The starting design was a 125-residue nanobody against PTS sugar transporter subunit IIB from Bacillales, whose sequence here may be a single domain.

Target sequence: MNTILVATSTSENKMNTVADKIRNYCQAENIEAEVIASNVYKADLEEISPAVIVLLGQNVLETDIPIVDGVPFMTTIGENEAFQQIQSHLHT

Starting nanobody: QVQLVESGGGVVQPGRSLRLSCAASGSSGPLVAEGWYRQAPGKQRELVASIYFWFDETNYADSVKGRFTISRDNSKNTMYLQMNSLKPEDTAVYYCYAVYQPSDDPDDDDYPAYWGQGTQVTVSS

Residues are numbered sequentially along each chain, not by an antibody scheme. All structures and binding outcomes here were predicted by computer, not measured.

The nanobody's CDR2 lay over a strand and its neighbouring residues: Tyr52 met the target's Asp69 and Pro72, Trp54 met Gly57, Gln58 and Val71, and Phe55 met Leu55, Asn59, Ile67 and Asp69. Val32 of CDR1 also touched the target's Val71. The binder's Tyr37, Tyr97 and Trp115 gathered around the target's Ile77, with Tyr37 hydrogen-bonded to the Gly78 backbone and Leu47 resting against Glu81. In CDR3, Val99 and Tyr111 covered the target's Thr75 and Met74, while Asp107, Asp109 and Asp110 made polar contacts with Asn13 and Lys14.

Each trial was compared with the best design up to that point, called the reference.

## Trial 1: F53Y

The CDR2 replacement F53Y was predicted to be neutral. Neither ring held a lasting contact with the target, so the added hydroxyl had no evident partner. The binder's Asp109 picked up a contact with the target's Met74, but the starting design remained the reference.

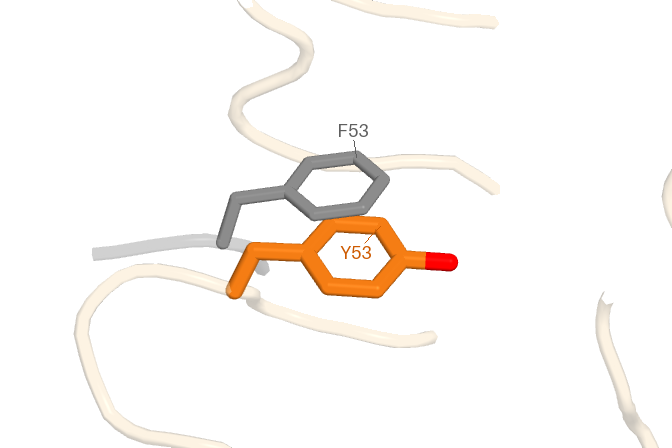
F53Y, with the old side chain in gray and the new in orange; target residues, blue in these close-ups, are too distant to appear. Here and below, any dashes link polar atoms that lie close in one sampled model; the text follows the consensus of the predictions, so the two can differ.

## Trial 2: D107S

D107S, in CDR3, was predicted to be harmless but no help, and was not kept. Asp107 had hydrogen-bonded through its backbone to the target's Asn13, whereas serine only grazed Ser11 and Asn13. The binder's Tyr52 also lost its contact with Asp69. Neither interaction seemed essential in this design.

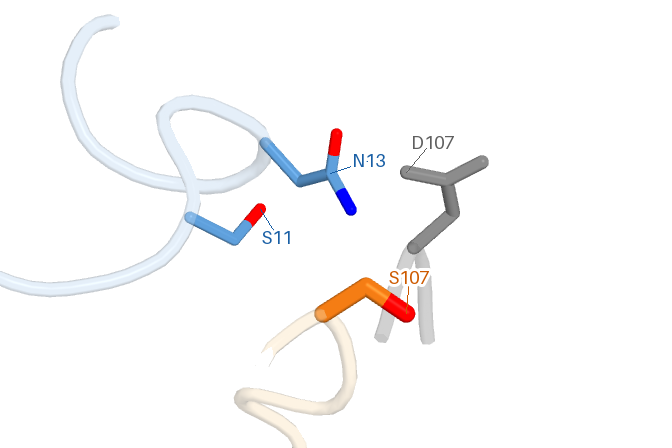
D107S beside the target's Ser11 and Asn13.

## Trial 3: E57T

With E57T in CDR2, the design was about as likely to bind as the reference, by the model. Glu57 had only brushed the target's Asp69, and the shorter threonine made no persistent contact. Removing a negative charge near that aspartate brought no evident benefit, and glutamate stayed.

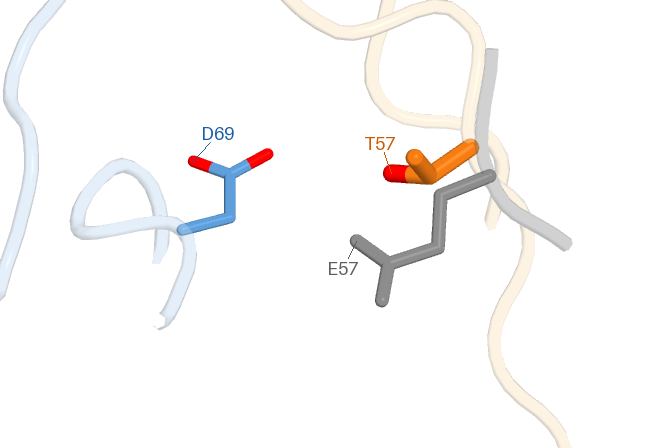
E57T near the target's Asp69.

## Trial 4: P106S

The prediction for P106S, in CDR3, was neutral. Pro106 had made only a glancing contact with the target's Ser11. The model could not place the variant reliably, so what serine did there remained uncertain, and the reference was unchanged.

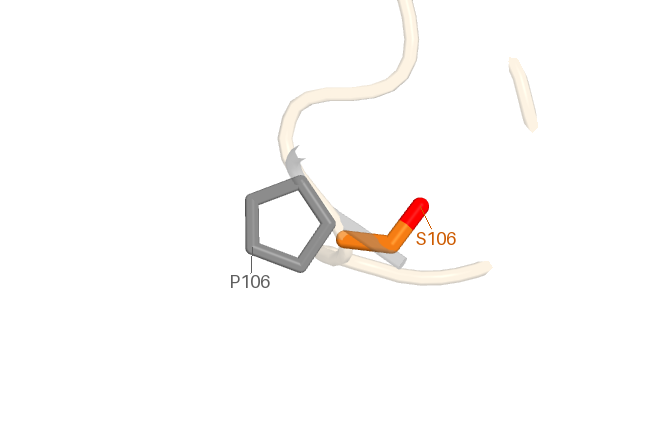
P106S, with no target residue near enough to draw.

## Trial 5: Y97E and P106W

Combining Y97E and P106W in CDR3 was predicted to be deleterious, and the pair was dropped. Tyr97 had rested against the target's Ile77, while Pro106 lay just within reach of Ser11. A carboxylate is a poor partner for isoleucine, and tryptophan might have crowded the loop. With two changes and no dependable pose, neither explanation could be singled out.

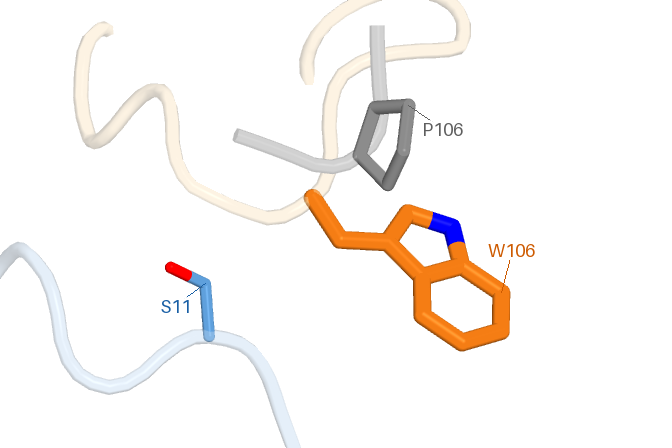
P106W near the target's Ser11, with the variant laid onto the earlier design's pose.

## Trial 6: F55T and Y111V

The design carrying F55T in CDR2 and Y111V in CDR3 was expected to be a much stronger binder, and it became the reference. Thr55 gave up phenylalanine's contacts with the target's Asn59 and Ile67 but kept Leu55 and Asp69. It also formed two hydrogen bonds to Asp69, one through its backbone and one through its side chain. Val111 kept the contact with the target's Met74 and added Thr75.

The binder's Trp54 now also reached Leu56, Asp69 and Met74, suggesting that the smaller side chains let the nanobody settle closer. The gain came even though Asp109 lost its packing against the target's Lys14 and Asp110 lost its salt bridge there. Neither replacement was tested alone, so the credit belonged to the pair.

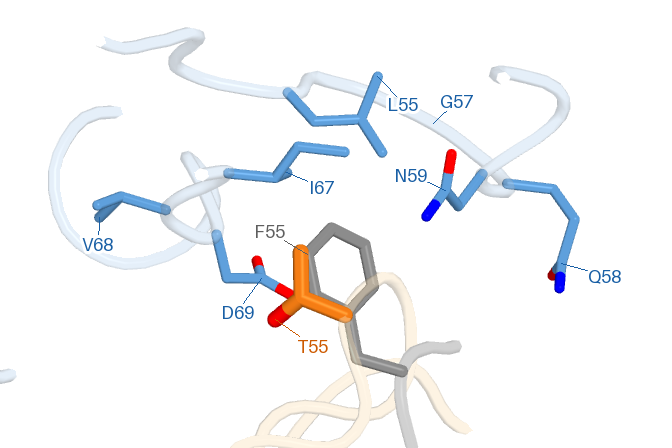
F55T among the target's Leu55, Gly57, Gln58, Asn59, Ile67, Val68 and Asp69.

## Trial 7: N59S and D109N

Together, N59S in CDR2 and D109N in CDR3 were predicted to be neutral and were not adopted. The binder's Asn59 had hydrogen-bonded to the target's Gln85, and Asp109 was by now only skimming Asn13 and Lys14. Neither new residue held a contact, which suggested that these peripheral interactions contributed little at this stage.

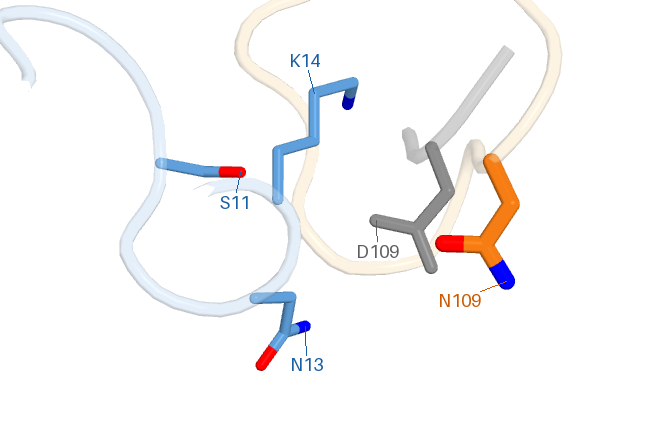
D109N near the target's Ser11, Asn13 and Lys14.

## Trial 8: T55F and P106L

T55F with P106L made the design far less likely to bind, by the model, and both were discarded. Restoring phenylalanine removed the hydroxyl that had bonded to the target's Asp69 and put bulk back against the strand, a plausible cause. However, Pro106, which had lightly touched Asn13, may also have shaped CDR3, and the variant had no reliable pose to clarify either effect.

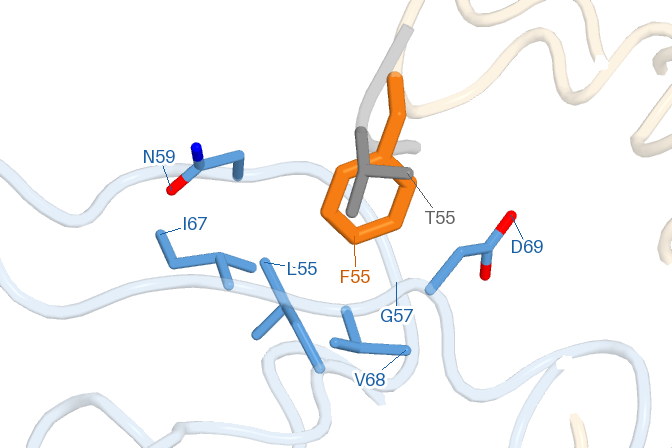
T55F among the target's Leu55, Gly57, Asn59, Ile67, Val68 and Asp69.

## Trial 9: Q101K

Q101K, in CDR3, was predicted to be very harmful and was rejected. Gln101 had no regular contact with the target, and the variant could not be docked with confidence, so contacts did not explain the loss. One possibility is that a positive charge disturbed this aspartate-rich loop.

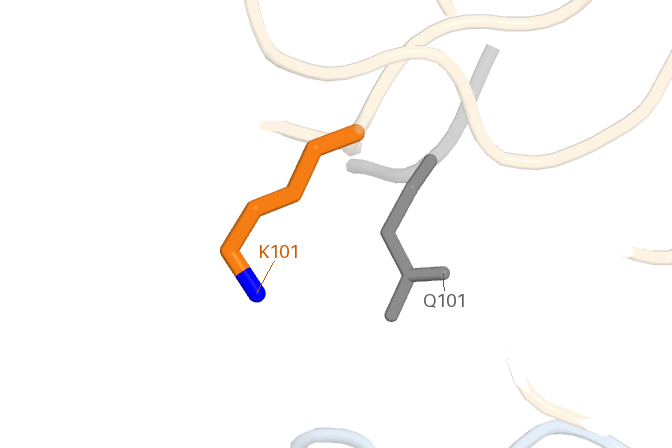
Q101K, with no target residue within drawing range.

## Trial 10: F53Y

Made on the current reference, F53Y was predicted to be beneficial and was carried forward. Phe53 had grazed the target's Asp69, and tyrosine grazed both Asp69 and Gln58. A hydroxyl may suit that polar edge, though such faint contacts hardly accounted for the gain. The same replacement had been neutral in the starting design, so its value apparently depended on the changes at positions 55 and 111.

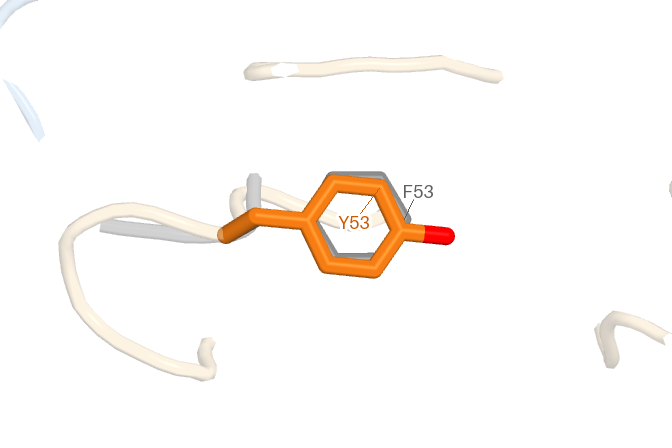
F53Y, with no target residue close enough to be shown.

## Trial 11: Y97S and P106A

With Y97S and P106A, the nanobody was expected to be a much weaker binder, so the reference stood. Serine removed the ring that had covered the target's Ile77, and alanine replaced a proline whose backbone had by then formed a hydrogen bond to Asn13. Lost hydrophobic cover and a looser loop were both plausible causes, but the pose was too uncertain to judge between them.

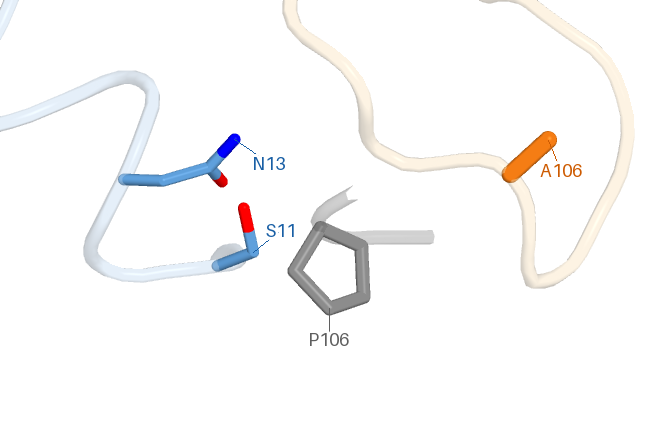
P106A near the target's Ser11 and Asn13, with the variant superimposed on the earlier design's pose.

## Trial 12: V32T and W54V

V32T in CDR1 and W54V in CDR2 were together predicted to be strongly deleterious and were not kept. Val32 had touched the target's Val71. Trp54 had spanned Leu56, Gly57, Gln58, Asp69, Val71 and Met74, with a backbone-to-backbone hydrogen bond to the target's Asn59. Valine could hardly fill the space of an indole, and threonine brought polarity to a nonpolar contact. Either might have hurt, and no trustworthy pose emerged.

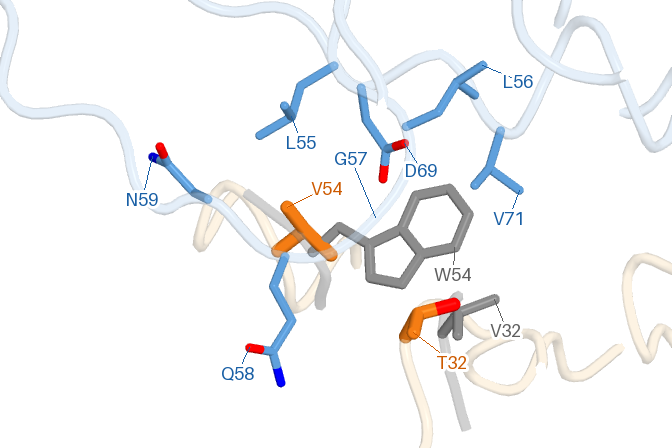
W54V and V32T with the target's Leu55, Leu56, Gly57, Gln58, Asn59, Asp69 and Val71.

## Trial 13: P112A

The model predicted P112A, in CDR3, to be helpful, and this design became the reference. Neither proline nor alanine kept contact with the target, but the surrounding loop shifted. The binder's Asp109 gained hydrogen bonds to the target's Ser11 and to the backbones of Asn13 and Lys14. Meanwhile Pro102 left Met74, Val111 left Thr75, and Asp108 lost a backbone hydrogen bond to Lys14. Removing proline's constraint may have let the Asp109 carboxylate reach a better set of hydrogen-bond donors.

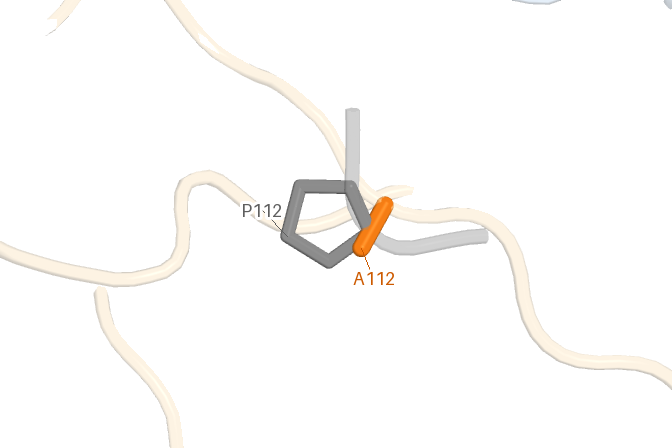
P112A, with no target residue near enough to appear.

## Trial 14: S103T

S103T was predicted to be neutral, and serine was retained. Neither side chain engaged the target from this CDR3 position, so the extra methyl group apparently had nothing to cover.

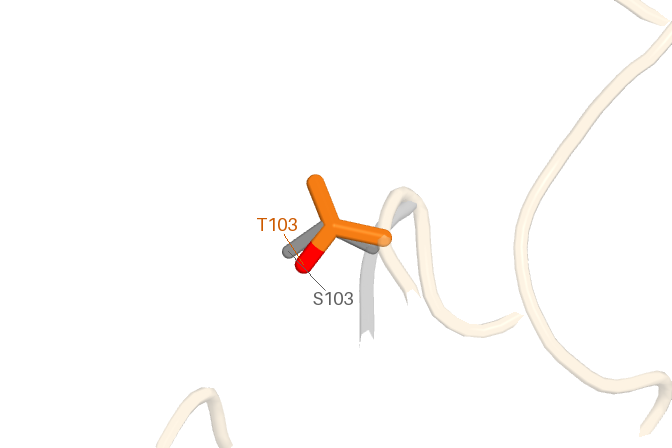
S103T, with no target residue in drawing range.

## Trial 15: P102V

By the model, P102V in CDR3 left the design no more or less likely to bind, and it was not adopted. Pro102 no longer held a target contact, and valine made none. The binder's Glu57 lost a hydrogen bond to the backbone of the target's Asp69, with no evident cost.

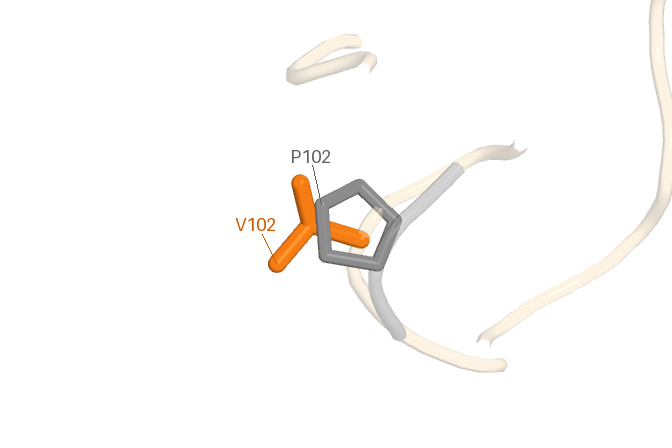
P102V, with no target residue close enough to draw.

## Trial 16: S28T

The CDR1 replacement S28T was predicted to be harmless, though it offered no gain. Both residues stayed clear of lasting contact with the target, and the reference did not change.

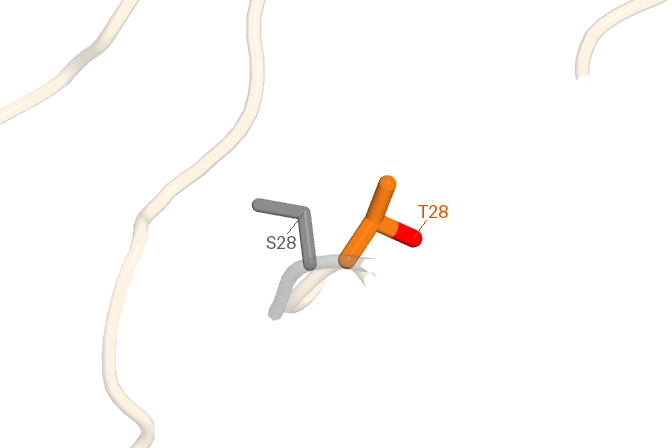
S28T, with no target residue near enough to show.

## Trial 17: Y97L

Y97L was expected to give a weaker binder and was set aside. Leucine still touched the target's Ile77, and the binder's Tyr52 gained a contact with Val71, but Tyr37 lost its hydrogen bond to the Gly78 backbone. Hydrophobic contact alone therefore seemed insufficient, and the tyrosine ring may have helped hold this patch in register. That reading also fitted the predicted losses with glutamate and serine here, although each came with a second replacement.

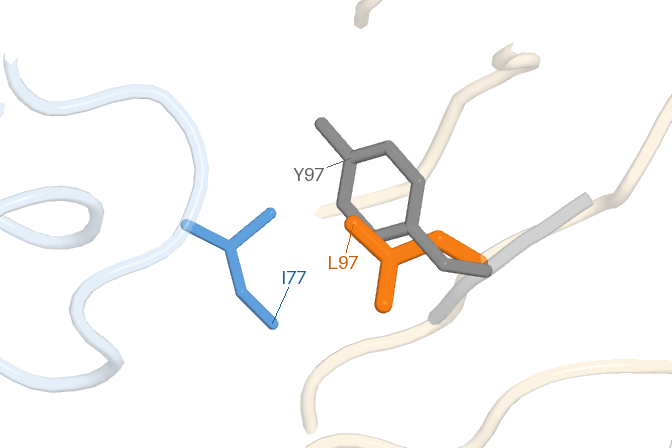
Y97L against the target's Ile77.

## Trial 18: W54S and N59H

The CDR2 pair W54S and N59H was predicted to be highly deleterious and was rejected. In place of tryptophan's broad contacts, Ser54 made only a hydrogen bond to the backbone of the target's Gly57. His59 leaned on Gln85 instead of hydrogen-bonding to it. The binder's Val32 also lost Val71, and Thr55 lost its backbone bond to Asp69. New backbone hydrogen bonds from Asp107 to the target's Ser11 and Asn13 did not compensate. Losing the indole was the likelier cause, though it was not isolated.

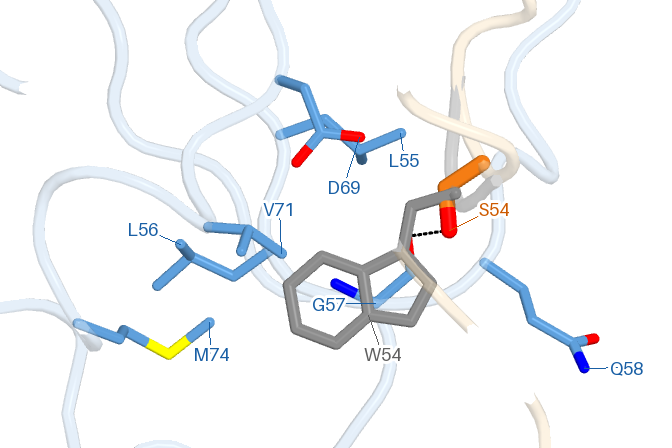
W54S with the target's Leu55, Leu56, Gly57, Gln58, Asp69, Val71 and Met74.

## The final design and what the target favors

The best design was the one from trial 13, carrying F53Y, F55T, Y111V and P112A. It was expected to be a much stronger binder than the start, and its interface was modelled with confidence.

Final nanobody: QVQLVESGGGVVQPGRSLRLSCAASGSSGPLVAEGWYRQAPGKQRELVASIYYWTDETNYADSVKGRFTISRDNSKNTMYLQMNSLKPEDTAVYYCYAVYQPSDDPDDDDVAAYWGQGTQVTVSS

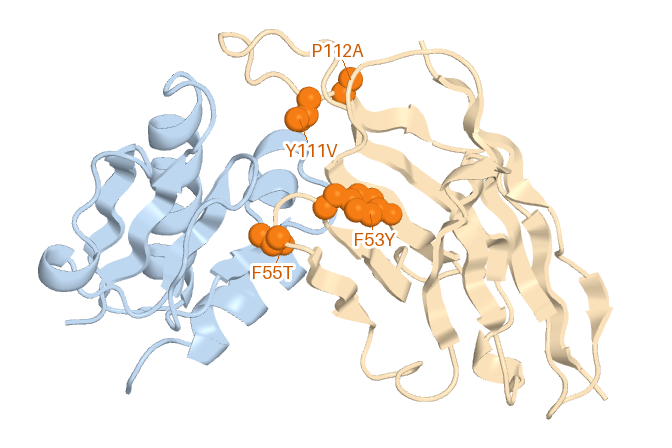
The final complex, with the target in pale blue, the binder in pale orange and the side chains that differ from the start as orange spheres.

The predictions favored a large aromatic at binder position 54, where tryptophan spanned the target's Leu56 to Gln58, Asp69, Val71 and Met74. Beside it they favored a small hydrogen-bonding threonine at 55, facing Asp69, paired with a compact valine at 111 against Met74. In that setting tyrosine was preferred at 53. Val32 and Val99 supplied nonpolar cover for the target's Val71, and its Ile77 was best served by Tyr97, alongside Tyr37 and Trp115.

At the polar end of the site, the favored design had alanine at 112, with Asp109 bonded to the target's Ser11, Asn13 and Lys14 and Asp110 again forming a salt bridge with Lys14. Conservative replacements at binder positions 28 and 103 changed little, as did valine at 102.

The predictions argued against replacing Tyr97 or putting lysine at 101. On the evidence of paired replacements only, they also argued against shrinking Trp54 or restoring bulk at 55.